Designing a minibinder against the transcriptional regulator SarZ

The target is SarZ from Companilactobacillus, a transcriptional regulator of the helix-turn-helix type. The site spans several helices and their connecting loops, with hydrophobic side chains lying among arginines, lysines and a few acidic residues.

Target sequence: MNNDQINLIRQFNRQYTNTLGLMNKQVFNTNLSFPEARVLMAISHETTPMNVSHQLNLDASYTSRVIKKLTNLKYVQKIQSTIDARSKNISLTESGKQLLSIIDSDSNDQIQNLISNLTKSQQKDLYKAFETINNILFKDDGE

Starting binder sequence: SKRELLEALRELFEAARAGSVTVEEIKEGLDAAKDELAELDADDDDDDDEGLEIYNLIEQLEMYYNAIQ

A model of the two together, with the target as the first chain:
Amino acid sequence: MNNDQINLIRQFNRQYTNTLGLMNKQVFNTNLSFPEARVLMAISHETTPMNVSHQLNLDASYTSRVIKKLTNLKYVQKIQSTIDARSKNISLTESGKQLLSIIDSDSNDQIQNLISNLTKSQQKDLYKAFETINNILFKDDGE
Amino acid sequence: SKRELLEALRELFEAARAGSVTVEEIKEGLDAAKDELAELDADDDDDDDEGLEIYNLIEQLEMYYNAIQ
Repeated sequence: MNNDQINLIRQFNRQYTNTLGLMNKQVFNTNLSFPEARVLMAISHETTPMNVSHQLNLDASYTSRVIKKLTNLKYVQKIQSTIDARSKNISLTESGKQLLSIIDSDSNDQIQNLISNLTKSQQKDLYKAFETINNILFKDDGE
Repeated sequence: SKRELLEALRELFEAARAGSVTVEEIKEGLDAAKDELAELDADDDDDDDEGLEIYNLIEQLEMYYNAIQ
């Protein structure tokens, strides 16, 4: 890629980051910051604090503090590991699953709002563009 | 102080949201905040809300900086 093509991608990143609300104080209709919401989403299946820290490339102390907050808010629960009694696995409570569902719904609404002023032809072009991006950049993660 | 650090981070965060600071200014502010946090936090395990907010703001600003540079 030449410099003009690289700059196009970087300009998209800057504009799209604002559209995603990365700098919102709270994610949608929750009391969570963006990084805290990322931690919640990483617990969508039973896991450990260490796995969350590694998956998200977050500081382990920060990750532990966020998990403590989520546990105190009753979104996360500790589970005794059947493999290693010293291991403290974590999973979402029913309230945590409901909160994740709200985040999913509001994330879908965010995309709908983004495209609401586009023509149907533009929406089709946009979908094809993201389909191509996902296939080129993320196909090893997809299947 | 920890409160002064938090207020500086809140100010940087709002300025970044408003687009009133450059990418370089965000980086400089982040580096300064991390240095001050390291000096303050050596002996204080911050489980309180102010401590967590400081870490949240730093993490959020870092994610933003990495995305827009």

All structures and binding outcomes here are computed predictions, not experimental measurements.

The 69-residue binder lays its third helix across the target's Leu22, Phe34, Pro35 and Tyr62. Its first helix meets target Met23, an acidic loop faces target Arg65 and Lys68, and its C-terminus reaches target Arg10 and Arg14. Each variant is made from, and compared with, the reference: the best design so far, initially the starting sequence.

The first variant, Met63→Lys with Gln69→Trp, is predicted to weaken binding greatly. In the reference, binder Met63 nestles among the target's Leu22, Phe34, Pro35 and Arg38, while Gln69 hydrogen-bonds through its backbone to target Arg10. The variant cannot be placed reliably. A positive charge may suit this greasy spot beside an arginine poorly, though the tryptophan could also contribute.

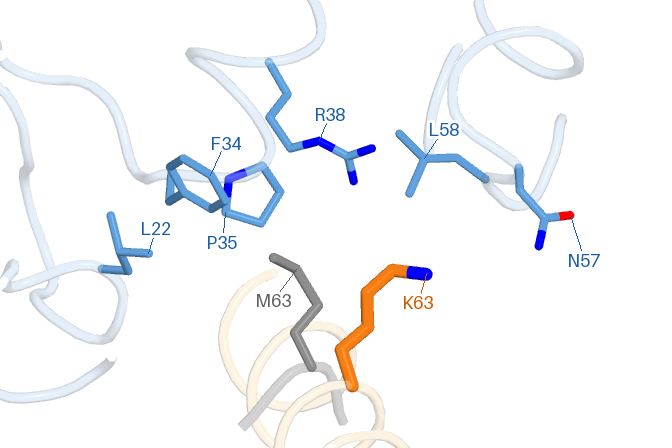
Met63→Lys near target Leu22, Phe34, Pro35 and Arg38, with the old side chain gray, the new one orange and target residues blue. These views use one predicted model apiece and draw its polar contacts as dashes; the text follows the consensus of the predictions, so the two can differ.

Pairing Gln60→Val with Ile68→Tyr is computed to be unfavorable. Binder Gln60 hydrogen-bonds to the backbone of target Leu22 and Asn24, and Ile68 rests against target Arg14. Valine's side chain cannot form such bonds, a plausible cost, but the modelled complex is too uncertain to show new contacts.

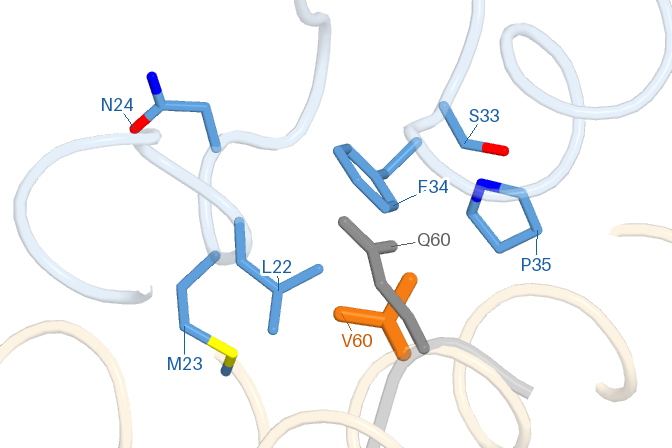
Gln60→Val beside target Leu22, Asn24, Phe34 and Pro35.

Asp47→Glu and Tyr64→Glu together are predicted to impair binding. Binder Asp47 forms a salt bridge with target Lys68, and Tyr64 covers target Thr17, Leu22 and Met23. No dependable arrangement emerges. Since position 47 keeps its charge, the acid facing hydrophobic residues at 64 is the likelier problem.

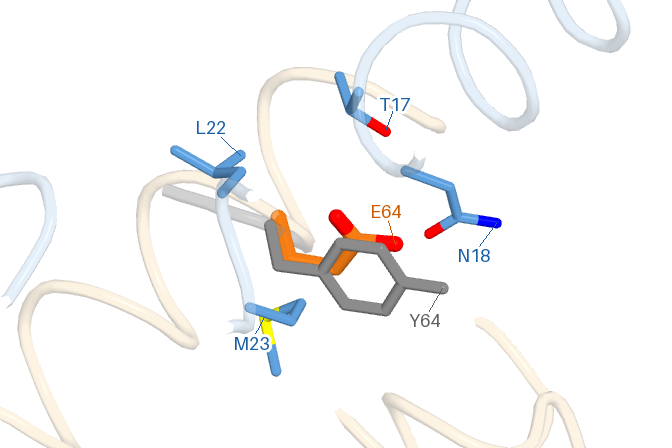
Tyr64→Glu beside target Thr17, Leu22 and Met23.

With Asp46→Ala and Tyr64→His, predicted binding is essentially unchanged. Position 46 loses its backbone hydrogen bond to target Arg65, and histidine keeps only Met23 of the tyrosine's target partners. Binder Arg17 also loses its bond to the Met23 backbone, while binder Ala67 gains contact with target Thr17, perhaps compensating. The starting design remains the reference.

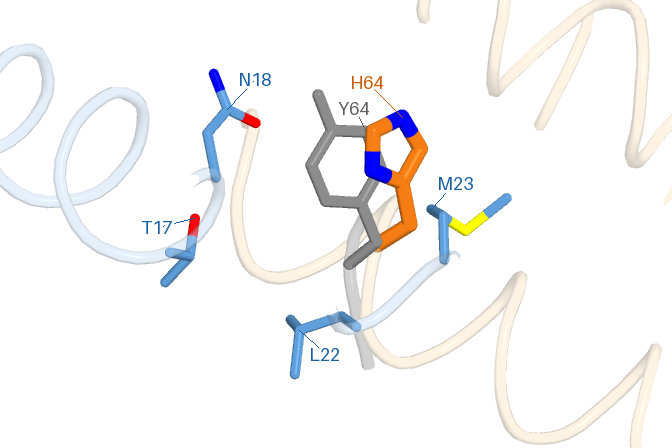
Tyr64→His near target Thr17, Leu22 and Met23.

The combination of Phe13→Leu, Glu14→Asp and Glu59→Lys is predicted to diminish binding. In the reference, Phe13 lies against target Met23 and Lys25, Glu14 grazes that lysine, and Glu59 meets target Pro35 and Leu58. An added lysine may be unwelcome at this basic site, but without a trustworthy structure the cause stays open.

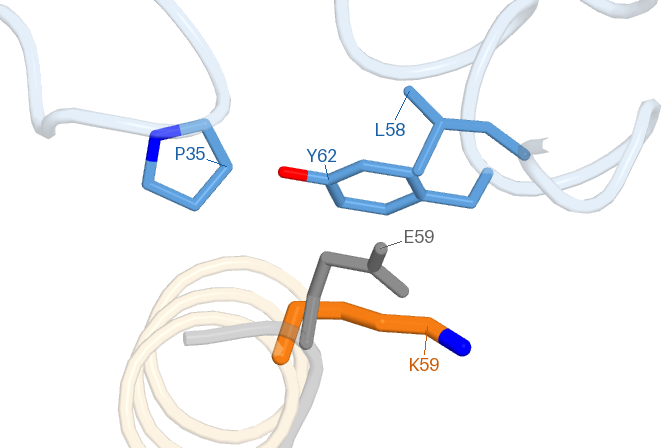
Glu59→Lys near target Pro35, Leu58 and Tyr62.

Tyr55→Trp with Gln69→Arg is predicted to strengthen binding. Where the tyrosine touches target Tyr62 and Arg65, tryptophan lies against target Asp59 and Tyr62. Position 69 keeps its backbone hydrogen bond to target Arg10. The broader ring plausibly covers the surface better, although neither mutation is tested alone. Both enter the new reference.

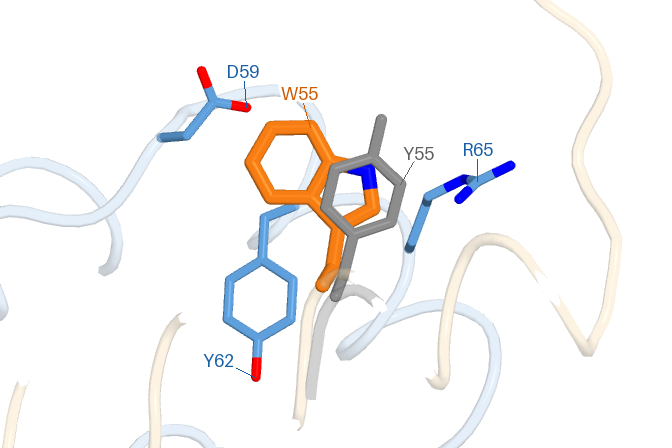
Tyr55→Trp among target Asp59, Tyr62 and Arg65.

Introducing Asp47→Ser and Gln60→Arg is computed to be strongly unfavorable. Serine gives up the salt bridges that Asp47 now makes with target Arg65 and Lys68. Arg60 still bonds to the target backbone, at Met23 and Asn24, but presses against target Lys25, which loses its contact with binder Phe13 and its salt bridge with binder Glu14. Disrupted charge pairing in both regions may explain the result.

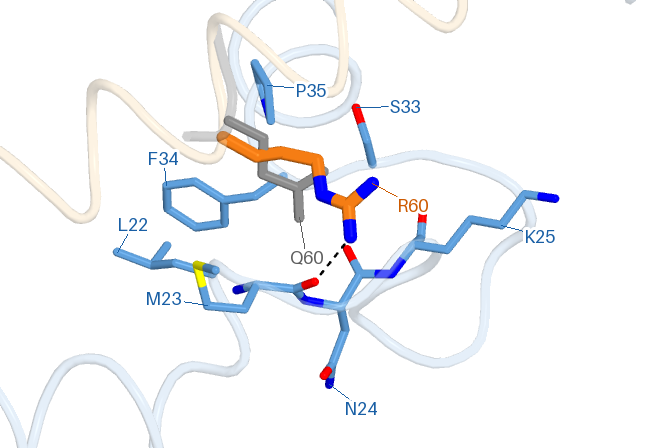
Gln60→Arg beside target Met23, Asn24, Lys25 and Pro35.

Asp41→Leu plus Glu59→Val is predicted to improve binding. Position 41, previously without a steady partner, only brushes target Arg65. Val59 sits against target Pro35 and Tyr62 as the glutamate does in the reference, and a nonpolar side chain probably suits those rings better. Binder Trp55 also gains contact with target Arg65, and Gln60 with target Phe34. Both mutations are carried forward.

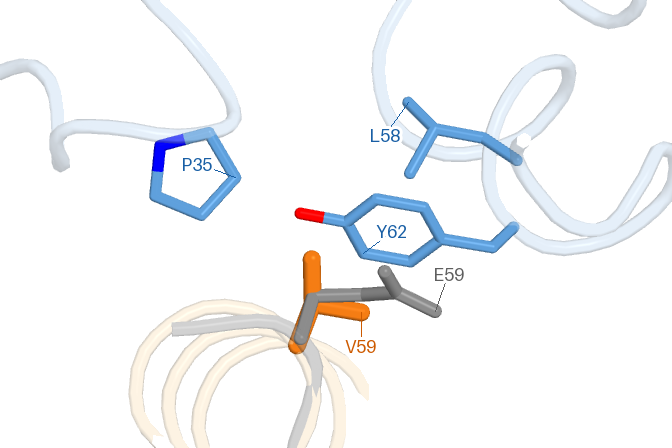
Glu59→Val near target Pro35, Leu58 and Tyr62.

A variant bearing Phe13→Tyr and Asp48→Phe is predicted to weaken binding. The tyrosine adds hydrogen bonds to the backbone of target Met23, Asn24 and Lys25. Position 48 trades a backbone bond to target Arg65 for packing against Arg65 and Lys68, while binder Asp47 loses its bridge to that lysine and Gln60 leaves target Phe34. New hydrogen bonds need not outweigh losses elsewhere.

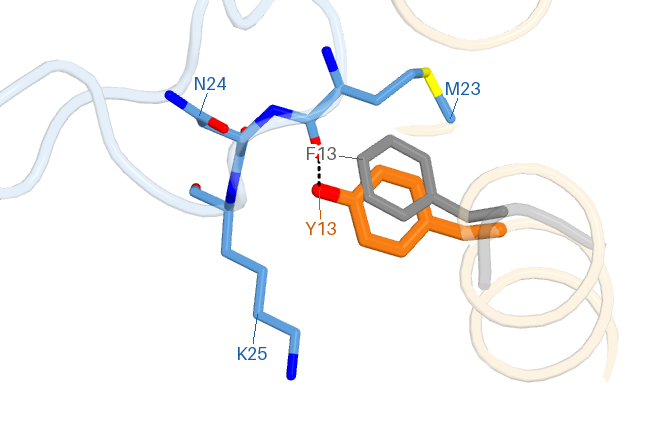
Phe13→Tyr beside target Met23, Asn24 and Lys25.

Met63→Glu and Ala67→Tyr are together predicted to diminish binding. Glutamate forms a salt bridge with target Arg38 but abandons the methionine's contacts with target Leu22, Phe34 and Pro35. Tyr67 keeps the alanine's contact with target Thr17 and reaches Leu22. As with lysine at 63, a charged residue seems a poor substitute for hydrophobic packing.

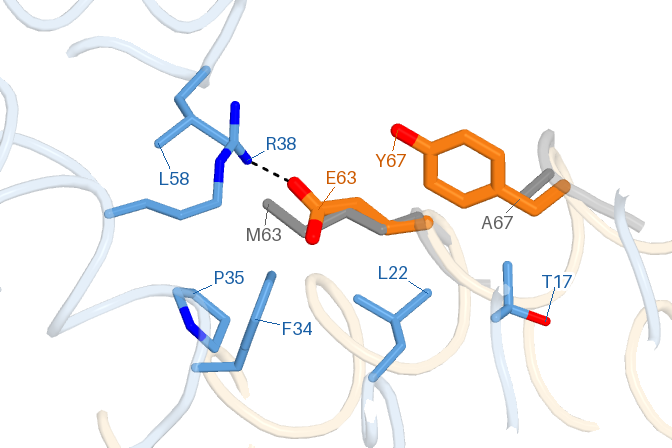
Met63→Glu and Ala67→Tyr with target Thr17, Leu22, Phe34, Pro35 and Arg38.

Combining Phe13→Asp, Gly51→Ala and Asn56→Arg is predicted to impair binding severely. In the reference, Phe13 covers target Met23, Gly51 skims target Arg65, and Asn56 hydrogen-bonds to target Glu36 and Tyr62. The variant has no reliable placement, so losing the ring at 13 and crowding at 56 are only possible explanations.

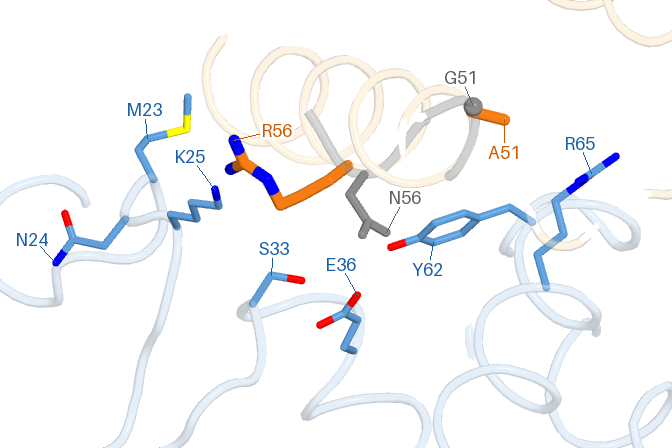
Asn56→Arg and Gly51→Ala with target Glu36, Tyr62 and Arg65.

The set Gly51→Ile, Asn56→Thr and Gln60→His is predicted to boost binding. Ile51 still only skims target Arg65. Thr56 keeps the hydrogen bond to target Tyr62 and exchanges target Glu36 for packing against Pro35. His60 retains the bond to the target's Leu22 backbone and the contacts with Phe34 and Pro35, but releases Asn24. Elsewhere, binder Ile68 gains target Thr17, Met63 leaves target Leu22, and Arg17 loses its bond to target Met23. A snugger fit around Pro35 may be responsible, though the contacts are mixed. This variant becomes the reference.

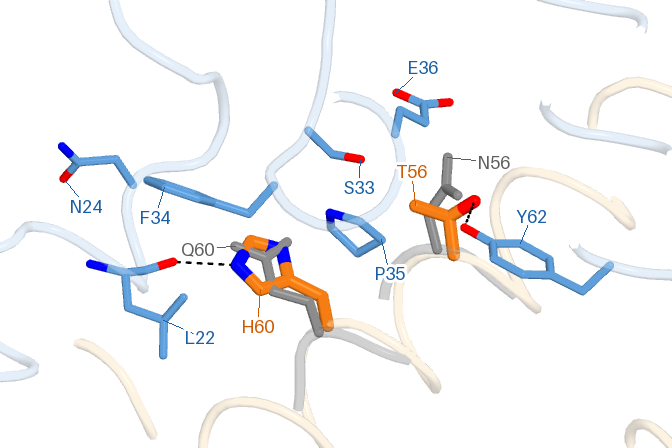
Gln60→His and Asn56→Thr with target Leu22, Phe34, Pro35, Glu36 and Tyr62.

Val23→Ile, Thr56→Glu and His60→Asn are jointly computed to be highly unfavorable. Binder position 23 stays at the fringe of target Arg14. Glu56 loses the hydrogen bond to target Tyr62 and sits close to target Glu36, suggesting charge repulsion. Asn60 keeps the bond to target Leu22 but loses Phe34, and binder Asp47 parts from target Arg65.

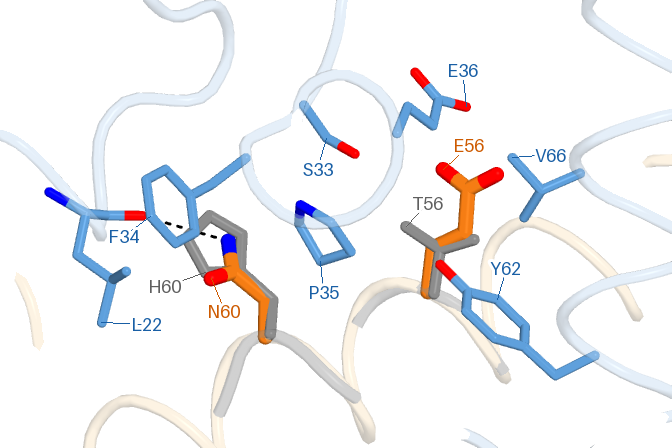
Thr56→Glu and His60→Asn with target Leu22, Phe34, Glu36 and Tyr62.

Phe13→Asn with Ile68→Phe is predicted to weaken binding sharply. Asparagine hardly reaches target Met23, which the ring covers in the reference. Phe68 shifts its backbone bond from target Arg14 to Arg10 and swaps target Thr17 for Asn13. Binder His60 picks up Met23, but Tyr64 loses target Leu22, so poorer hydrophobic coverage of that loop is a reasonable reading.

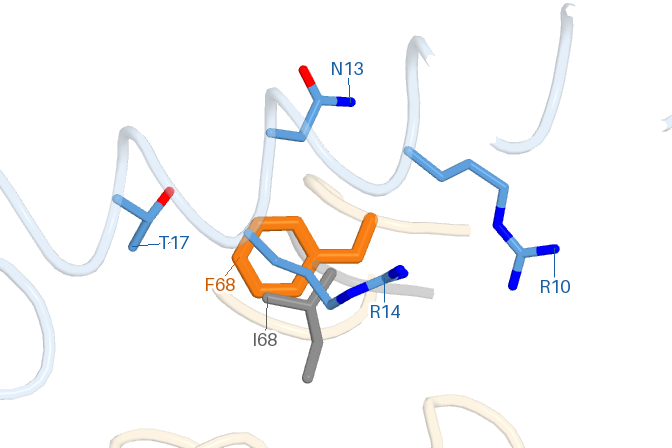
Ile68→Phe among target Arg10, Asn13, Arg14 and Thr17.

Asp43→Glu with Asp45→Asn is computed to be roughly neutral. Position 43 has no lasting target contact either way. Position 45 goes from grazing target Arg65 to a backbone hydrogen bond with it, while binder Asp47 loses its salt bridge to the same arginine. These changes may cancel, and the reference stands.

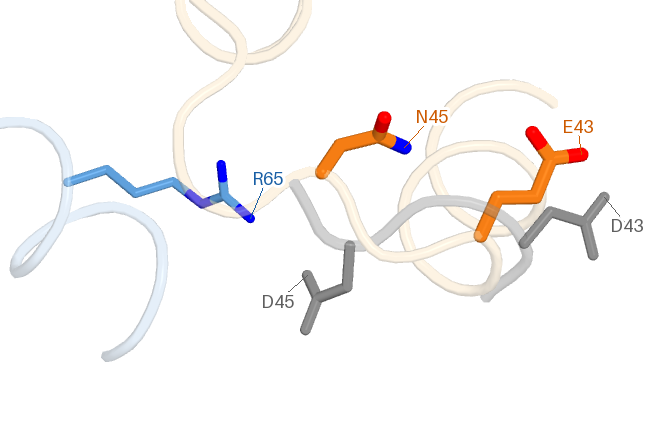
Asp45→Asn and Asp43→Glu with target Arg65.

Together, Leu41→Trp and Asp48→Arg are predicted to diminish binding greatly. Both original residues only brush target Arg65, and the variant yields no credible complex, so the contacts do not explain a loss this large. Added bulk or a positive charge near that arginine might be involved.

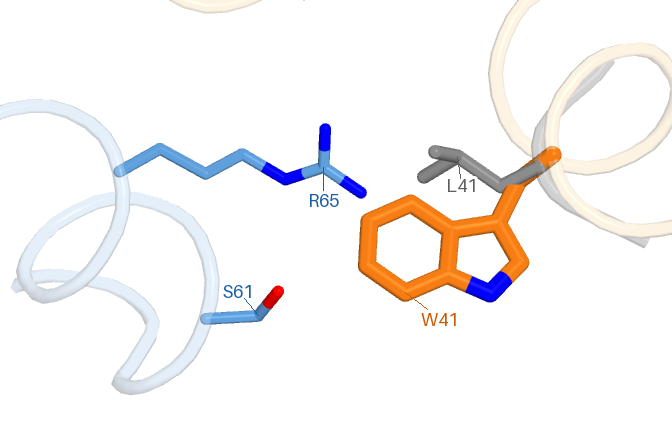
Leu41→Trp near target Ser61 and Arg65, with the variant laid onto the earlier design's pose.

His60→Thr paired with Ala67→Phe is predicted to impair binding. Threonine keeps target Pro35 but loses Phe34 and the bond to the Leu22 backbone. Where alanine makes only glancing contact, Phe67 lies against target Asn13 and Thr17 and bonds through its backbone to Asn13, while binder Ile68 loses Thr17. The gains apparently fail to repay the losses.

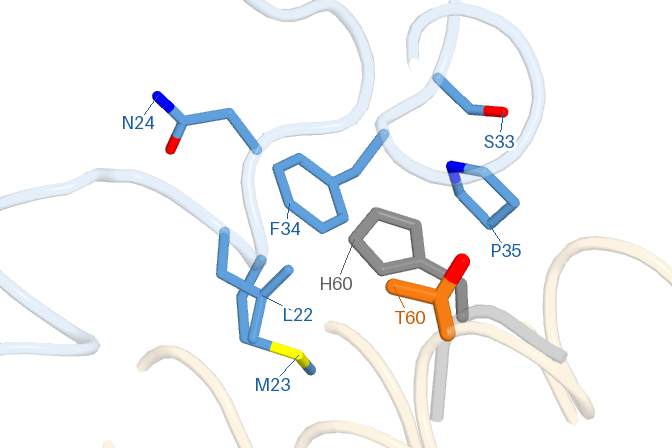
His60→Thr beside target Leu22, Phe34 and Pro35.

The best design overall carries Asp41→Leu, Gly51→Ile, Tyr55→Trp, Asn56→Thr, Glu59→Val, Gln60→His and Gln69→Arg. It is predicted to bind far better than the starting design, with a confidently modelled interface.

Final binder sequence: SKRELLEALRELFEAARAGSVTVEEIKEGLDAAKDELAELLADDDDDDDEILEIWTLIVHLEMYYNAIR

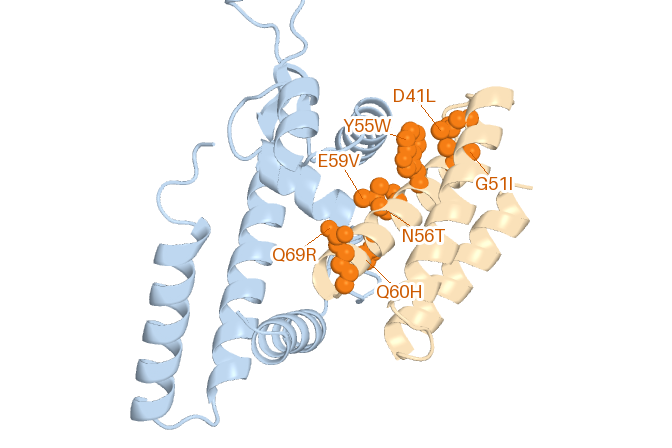
The whole final complex, with the target pale blue, the binder pale orange and side chains that differ from the start as orange spheres.

The predictions favor a binder whose third helix fits closely around the target's Phe34, Pro35 and Tyr62, although each positional preference is an inference from mutations made in groups. On the binder, they favor a broad aromatic at 55, a small hydrogen-bonding residue at 56, a compact nonpolar one at 59 and a hydrophobic one such as methionine at 63. Position 60 does best when it both bonds to the target's Leu22 backbone and reaches Phe34, as histidine does.

Around this core, the favored design keeps binder Phe13 and Tyr64 over target Met23, with histidine apparently tolerated at 64, and Ile68 against target Arg14 and Thr17. Binder Leu52, never varied, adds packing against target Tyr62. The acidic loop pairs Asp47 with target Arg65 and Lys68, and position 69 holds target Arg10 through its backbone.

The predictions argue against charged residues at binder positions 56, 60, 63 and 64, short side chains at 60, small polar residues at 13, aromatic rings at 67 or 68, and removal of the acids at 47 and 48. They favor preserving the hydrophobic fit and the loop's charge pairing over adding hydrogen bonds or salt bridges at their expense.